The target was a DUF1806 family protein from Bacillales. Its binding site consisted mainly of β-strands, flanked by a short helical region, and presented exposed backbone alongside aromatic and charged side chains.

The target sequence was: MQPIDKVHVKEKLNQFLGQEVYLHLETTTGSYASLLGEKAMSVCAYIRNGKIKYHRGEITGNGPFRVGLKMQDGWVYAEGLTDYEVMEGEQLLLAGHDQEGQLGIALQLSNRPFQN

The starting design, a 78-residue minibinder, was: QTIEEIIEKDGPLGDLLEFLKDLAEKYEDDEELSSQANALIEAYIASGGRFALNFSDSGFSKKLAKYLNEFLDKLFDQ

Here is the predicted structure of the unmutated complex.
Amino acid sequence: MQPIDKVHVKEKLNQFLGQEVYLHLETTTGSYASLLGEKAMSVCAYIRNGKIKYHRGEITGNGPFRVGLKMQDGWVYAEGLTDYEVMEGEQLLLAGHDQEGQLGIALQLSNRPFQN
Amino acid sequence: QTIEEIIEKDGPLGDLLEFLKDLAEKYEDDEELSSQANALIEAYIASGGRFALNFSDSGFSKKLAKYLNEFLDKLFDQ
């Protein structure tokens, strides 16, 4: 992965506008979310191959960055993003790392299901 | 160092945390809303500034979803 180029990421977010895309969204806050119990929110811990459609794709900040995907009834929102990659098949991979250099957040978009 | 100082030092991202704190204080008498806002504050702090939401789901109250949508609309409308 390479440092986020805000202009290039914005272009890639725009390429997915208005179509069904596959989302991978993952955070380390998943462990913390399980401790919230009955207060649990839609705080993302892990979504793999969630299908979304958004009509706005936004990136702001000067490092770390925030990304918002505006859907009809809400947002997918992520912050703390530092790195990106554009893969063959037009996948967009965004990541942010914790203080120890471990992956702390991932936001990924694809026109095809993610494979493992 | 406080968590807020760390967040301010590491980037421009304290806006969401400030918004959630203001929301929890303003609506402290609304137990559902203030409890949810405080839970998000705790999750945000625990994340160390690497935080995500997907709130098209039914997990948020209608009021919280409304205020978060308004905040994010404004945040990205600049």
């Amino acid at each position: 992965m390479q440092p986020i180029d805000k202009v290039h990421v914005k272009e890639k977010l725009n390429q997915f506008l208005g179509q069904e895309v596959y989302l991978h969204l993952e955070t380390t806050t998943g462990s913390y979310a399980s401790l919230l119990g009955e207060k649990a929110m839609s705080v993302c811990a892990y979504i793999r191959n969630g299908k979304i459609k958004y009509h706005r794709g936004e990136i702001t900040g000067n490092g770390p960055f925030r990304v918002g995907l505006k859907m009809q009834d809400g947002w997918v929102y992520a912050e703390g993003l530092t790195d990106y990659e554009v893969m063959e098949g037009e996948q967009l991979l965004l990541a942010g790392h914790d203080q120890e250099g471990q992956l702390g957040i991932a936001l990924q978009l694809s026109n095809r299901p993610f494979q493992n | 160092q406080t968590i807020e100082e760390i967040i301010e030092k590491d980037g421009p991202l304290g806006d969401l945390l400030e918004f959630l704190k203001d929301l929890a204080e303003k609506y402290e008498d609304d137990e559902e809303l203030s409890s949810q806002a405080n839970a998000l504050i705790e999750a945000y702090i625990a994340s160390g500034g690497r935080f995500a939401l997907n709130f098209s789901d039914s997990g948020f109250s209608k009021k919280l979803a409304k205020y978060l949508n308004e905040f994010l609309d404004k945040l990205f409308d600049q």

All structures and effects described here came from computational assessment of the interface, and none from experiment.

In the starting model, the binder's single strand, Phe51 to Asn54, paired with target backbone at Tyr77 and Glu79 on one side and Ser42 and Cys44 on the other. The binder's third helix lay against the helical region, and its fourth covered target Trp75 and Tyr77. Each round applied one or more changes to the best binder so far, the incumbent, and was judged against it.

The first round put methionine in place of Phe51, aspartate in place of Asn54 and tyrosine in place of Asp73. Besides pairing through their backbones, the two strand residues had rested on the target, the first on Val43 and the second on Ile47 and Val76. Asp73, in the fourth helix, had formed a salt bridge with target Lys70 and a hydrogen bond with Trp75. The predicted effect was strongly negative, and no reliable binding mode emerged. Altered strand packing and the loss of a charge pair may both have contributed.

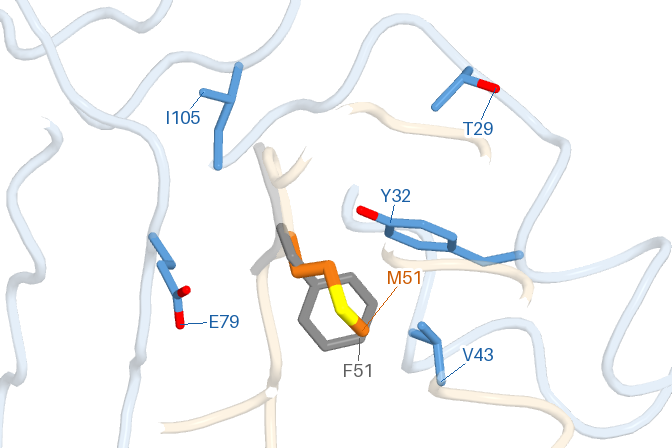
Methionine (orange) in place of binder Phe51 (gray), with target residues including Val43 and Glu79 in blue. Dashes in these pictures mark polar contacts in a single prediction; only those that persist from model to model count as bonds in the text.

The second round introduced arginine in place of Ser35, lysine in place of Leu53 and arginine in place of Leu72. Ser35, in the third helix, had no stable partner, whereas Leu53 lay on target Val43 and Leu72 on target Trp75 and Tyr77. The effect was large and negative. The binder could not be placed with confidence, plausibly because burying charges where leucines had sat would strip them of water with little compensation.

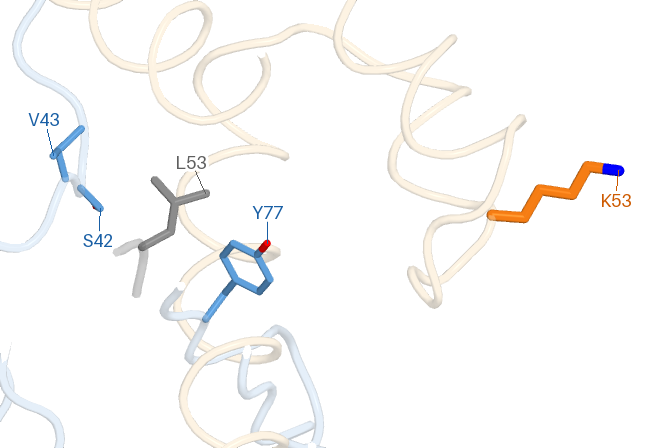
Lysine in place of Leu53, superposed on the earlier pose, with target Ser42, Val43 and Tyr77.

The third round tested isoleucine in place of Tyr44, a third-helix residue that lay against target Glu79 and hydrogen-bonded to it. The predicted effect was neutral, and the starting design stayed. Isoleucine made no lasting contact, while binder Phe51 gained packing against target Tyr77 and Glu79 and binder Leu13 lost its contacts. The tyrosine's hydrogen bond thus seemed dispensable, or its loss readily offset.

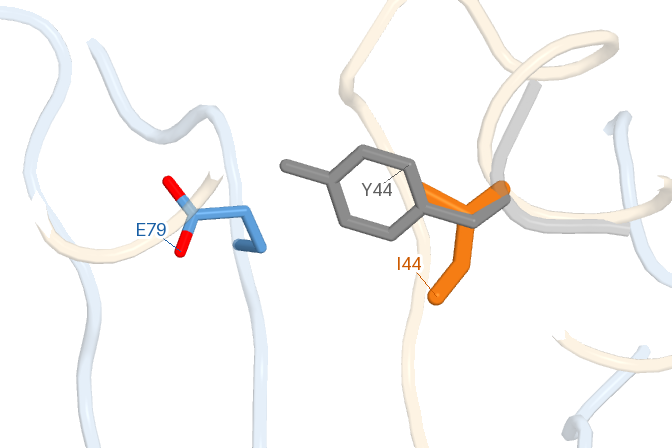
Isoleucine in place of Tyr44, beside target Glu79.

The fourth round altered the fourth helix, with valine in place of both Asn69 and Leu72 and asparagine in place of Phe76. Asn69 had only grazed the target and Leu72 had covered its Trp75 and Tyr77, while Phe76 had nestled among those two rings and target Glu58, Thr60, Arg66 and Gly68. A strongly negative effect was predicted, with no dependable pose. Shrinking two hydrophobic side chains probably removed much of the helix's grip.

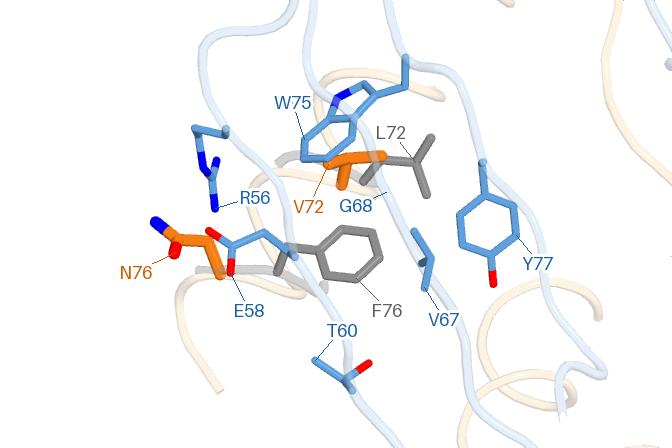
Asparagine in place of Phe76 and valine in place of Leu72, superposed on the earlier pose, near target Thr60, Trp75 and Tyr77.

In the fifth round came leucine in place of Phe51, serine in place of Asn69 and tyrosine in place of Phe76, revisiting the contact with target Val43 and the surface around target Trp75. The predicted effect was strongly negative, and the complex had no well-defined arrangement. A tyrosine hydroxyl can be costly in a snug nonpolar site, but losing the ring at position 51 was an equally possible cause.

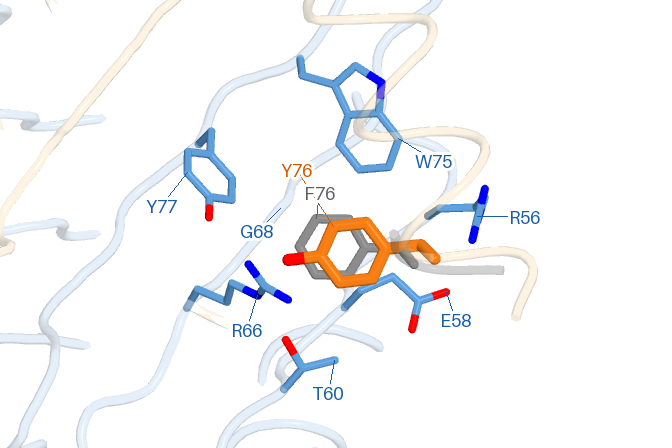
Tyrosine in place of Phe76, among target Glu58, Thr60, Arg66, Trp75 and Tyr77.

The sixth round combined glycine in place of Ala39, arginine in place of Ser56 and glutamate in place of Asp73. Ala39, in the third helix, had touched target Leu36, the loop residue Ser56 had brushed target Met71, and Asp73 had engaged target Lys70 and Trp75. The predicted effect was strongly positive, and all three changes passed into a new incumbent.

The binder's new Arg56 lay against target Met71 and Asp73. Its Glu73 formed a salt bridge with the target's own Arg56 and rested on Trp75, to which binder Asn69 now hydrogen-bonded. Gly39 had no persistent contact. The longer charged side chains probably reached complementary partners more easily, although no change was tested alone.

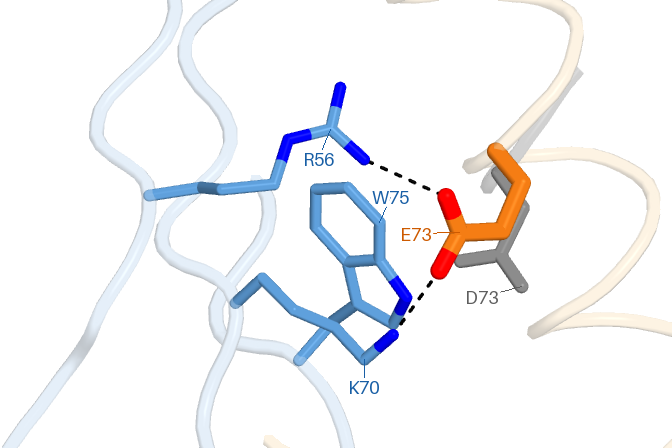
Glutamate in place of binder Asp73, with target Arg56, Lys70 and Trp75.

The seventh round put histidine in place of Glu42, asparagine in place of Gly49 and valine in place of Phe76. Glu42, in the third helix, had skimmed target Leu35, and Gly49, in the loop before the strand, target Glu79 and Gly80; Phe76 was still extensively packed. The outcome was strongly negative, without a credible pose. Valine was probably too short to cover the surface beneath the ring, and replacing glycine may also have strained the loop.

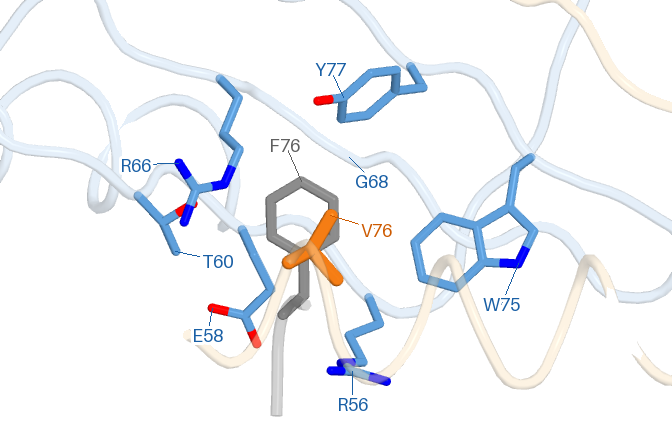
Valine in place of Phe76, facing target Thr60, Gly68, Trp75 and Tyr77.

The eighth round brought tyrosine in place of Ala43, leucine in place of Gly49 and asparagine in place of Phe51. Binder Ala43 and Phe51 had both leaned on target Val43, with Gly49 at the margin. The predicted effect was large and negative. No trustworthy complex resulted, perhaps because the nonpolar cluster around that valine was crowded on one side and made polar on the other.

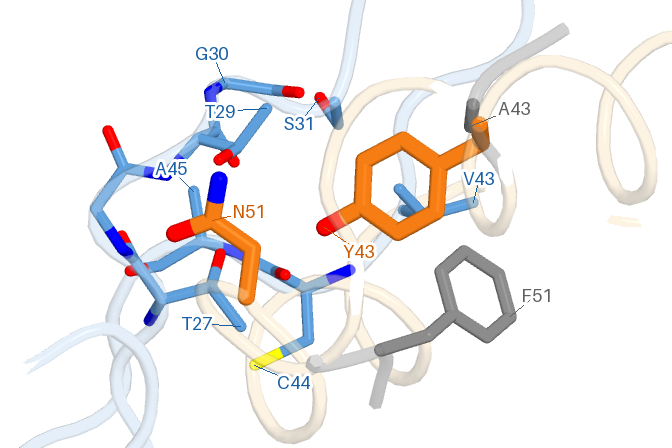
Asparagine in place of Phe51 and tyrosine in place of Ala43, superposed on the earlier pose, near target Thr29, Val43 and Cys44.

The ninth round tried tryptophan in place of Gln36, a third-helix residue that had touched target Met41 at the start but had no steady partner in the incumbent. This single change had a strongly negative predicted effect and left the pose uncertain. Lost contacts could not explain it, though the bulky indole may have lacked room.

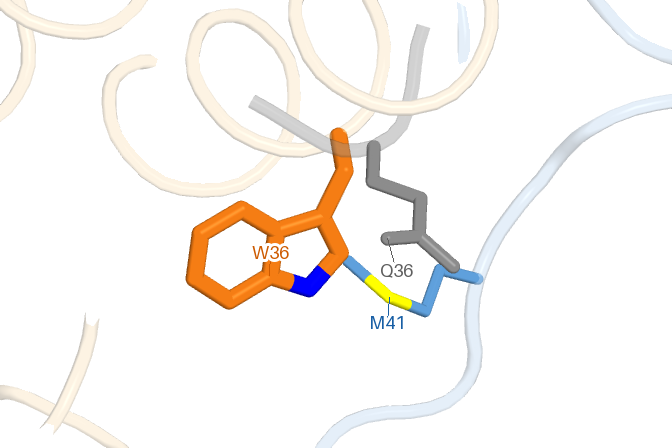
Tryptophan in place of Gln36, superposed on the earlier pose, beside target Met41.

The tenth round placed glutamine in place of Ser47, tyrosine in place of Arg50 and leucine in place of Ala52. Ser47 had barely reached target Thr29. Arg50 had stretched from its loop across target Gly80, His97, Asp98, Gly104 and Ile105, and Ala52 had fitted against target Leu25 and Ala78. The predicted effect was strongly negative.

The binder shifted, with Tyr50 now against target Thr27, Ala78, Glu79 and Ile105, and Leu52 against target Leu25 and Ile47. Despite new contacts elsewhere, the backbone pairing with target Glu79 and Trp75 was lost. One reading was that leucine, too large for the alanine's niche, pried the strand away.

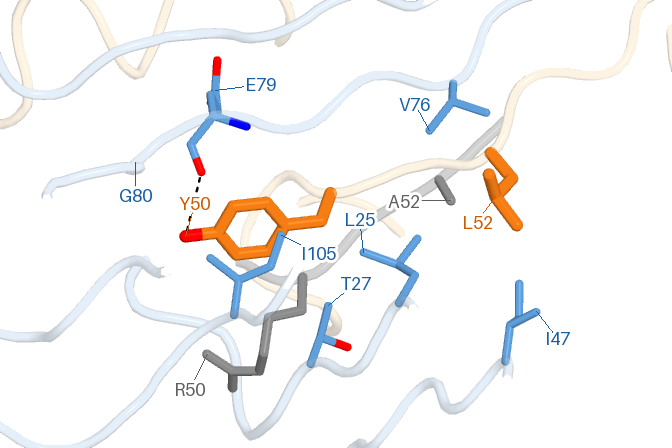
Tyrosine in place of Arg50 and leucine in place of Ala52, with the old binder superposed on the new pose, near target Leu25, Ile47, Glu79 and Ile105.

The eleventh round used glutamine in place of Glu42, aspartate in place of Ala46 and isoleucine in place of Phe51. The two helix residues had made only glancing contacts, whereas Phe51 had covered target Val43 and paired with Glu79. A large negative effect was predicted. Ile51 nevertheless kept both interactions, and the other two merely grazed target Tyr32, so the contacts left the decline unexplained.

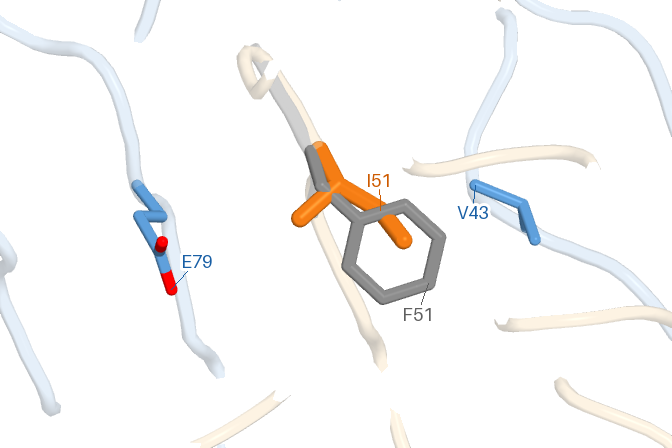
Isoleucine in place of Phe51, with target Val43 and Glu79.

The twelfth round examined isoleucine in place of Leu53, which in the incumbent touched target Val43 and Tyr77. The predicted effect was neutral, and the change was not kept. Isoleucine lost the valine contact but retained packing and backbone pairing with the tyrosine, which apparently sufficed.

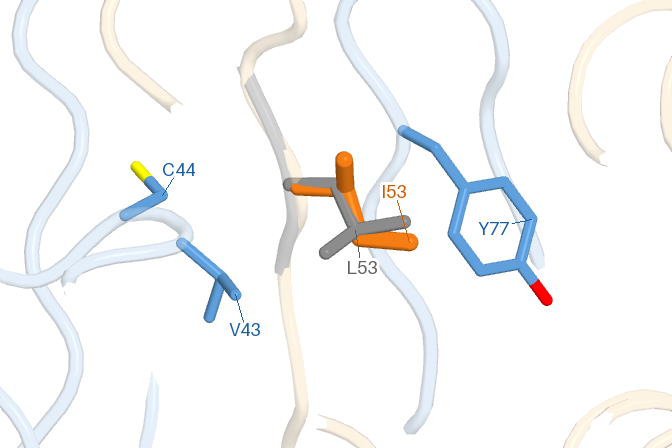
Isoleucine in place of Leu53, with target Val43, Cys44 and Tyr77.

The thirteenth round put glutamate in place of Asn69, whose hydrogen bond linked the fourth helix to target Trp75. Here the predicted effect was negative. Glutamate formed a salt bridge with target Lys70 and lay against Trp75, but the hydrogen bond disappeared. The new charge pair may not have repaid that loss and the cost of partly desolvating a carboxylate.

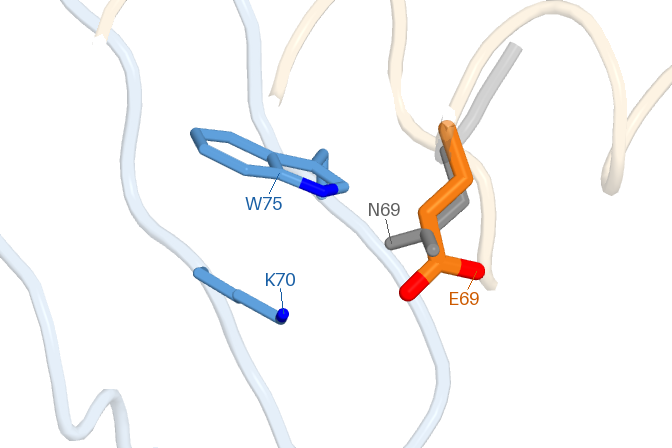
Glutamate in place of Asn69, with target Lys70 and Trp75.

The fourteenth round combined methionine in place of Glu42, histidine in place of Arg50 and tryptophan in place of Phe76. Glu42 had been peripheral, while the other two had packed broadly, around target Asp98 and Trp75 respectively. The net predicted effect was negative. Met42 reached target Leu36, and His50 exchanged target His97 for Gly96. Trp76 kept the phenylalanine's partners and added hydrogen bonds to target Thr60 and Arg56, but binder Leu75 lost touch with target Tyr77. The larger ring may have displaced its neighbour, or histidine may have complemented the target's aspartate less well than arginine.

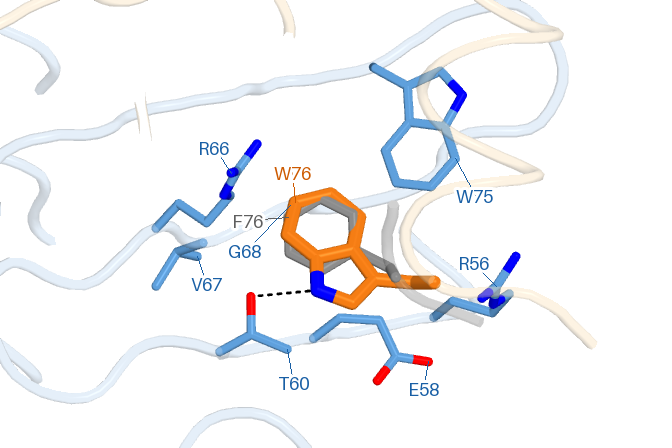
Tryptophan in place of Phe76, among target Arg56, Glu58, Thr60, Arg66 and Trp75.

The fifteenth round tested phenylalanine in place of Leu40, a third-helix residue in light contact with target Val43. The predicted effect proved strongly negative. The ring found no stable partner on the target, although binder Leu13 gained contacts with target Pro64 and Glu79. These differences offered no clear explanation; disturbed packing within the binder was one possibility.

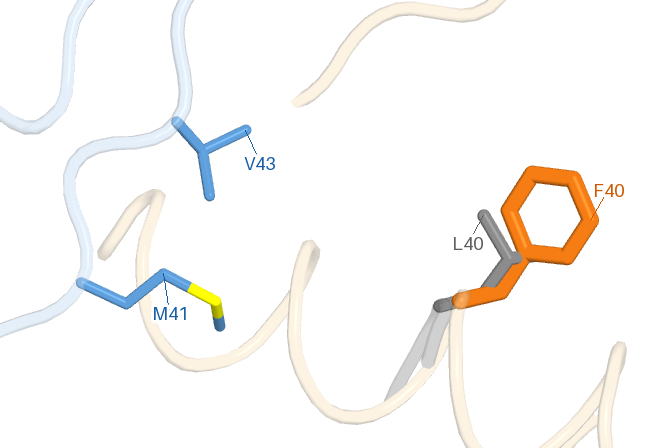
Phenylalanine in place of Leu40, near target Met41 and Val43.

The sixteenth round introduced phenylalanine in place of Leu53, the strand residue lying against target Val43 and Tyr77. The predicted effect was negligible, so the incumbent stood. Phenylalanine preserved packing and pairing with the tyrosine, binder Ser58 gained a backbone hydrogen bond with target Ser42, and binder Asn54 lost target Ile47. As with isoleucine, the position seemed tolerant of different hydrophobic shapes.

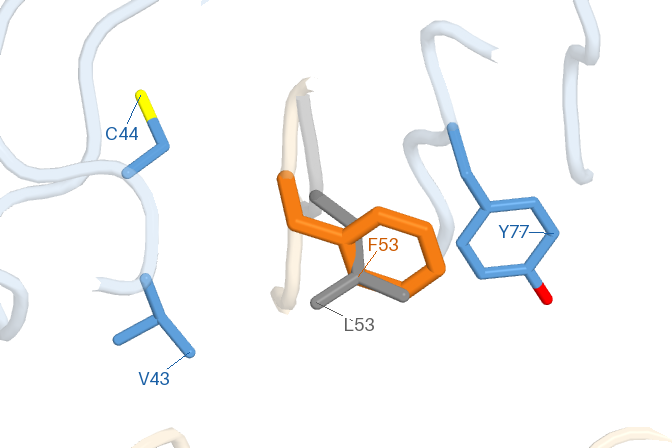
Phenylalanine in place of Leu53, with target Val43, Cys44 and Tyr77.

The seventeenth round put tyrosine in place of Asp10, a first-helix residue without a steady target contact. The predicted effect was positive, and the variant became the incumbent. Tyrosine did not engage the target either, but the backbone of binder Gly14 gained a hydrogen bond to target Arg66. The benefit was presumably indirect, perhaps through the positioning of the following loop.

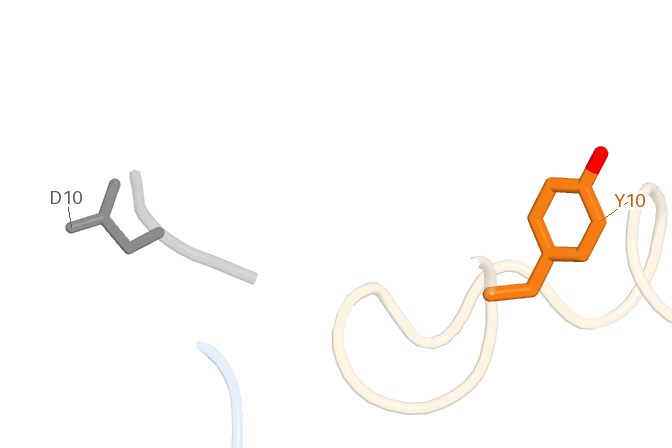
Tyrosine in place of Asp10, with the old binder superposed on the new pose and no target residue near enough to be drawn.

The best design overall thus carried Tyr10, Gly39, Arg56 and Glu73, whose combined predicted effect relative to the start was strongly positive.

Its sequence was: QTIEEIIEKYGPLGDLLEFLKDLAEKYEDDEELSSQANGLIEAYIASGGRFALNFRDSGFSKKLAKYLNEFLEKLFDQ

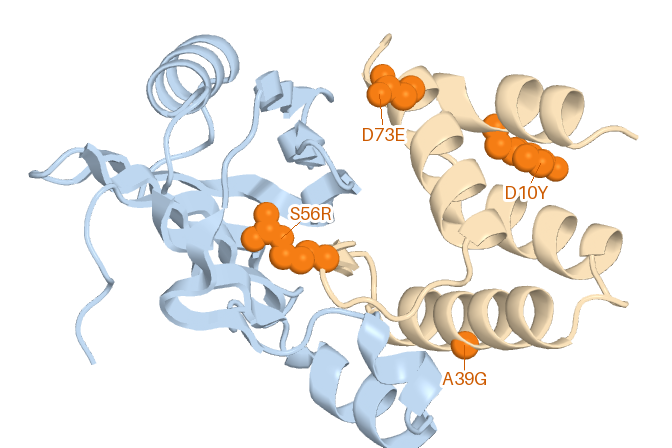
The final complex, with the target in pale blue, the binder in pale orange and side chains differing from the start as orange spheres.

Against this target, the predictions favored a binder strand and adjoining loop paired with target Cys44, Trp75, Tyr77 and Glu79, carrying phenylalanine at 51, a small residue at 52 and a hydrophobic one at 53, with arginine just before at 50. In the fourth helix they favored Leu72 and Phe76 over the target's aromatic pair, and a neutral hydrogen-bonding residue at 69. Long charged side chains suited the rim, where in the final model binder Arg56 formed a salt bridge with target Asp73, and binder Glu73 with target Arg56. Apart from positions 53 and 69, these preferences rested on changes made in combination. The predictions disfavored every variant that replaced binder Phe51 or Phe76, the variant with charges at 53 and 72, and bulky aromatic residues at 36 or 40, even though those two positions scarcely touched the target in the incumbent.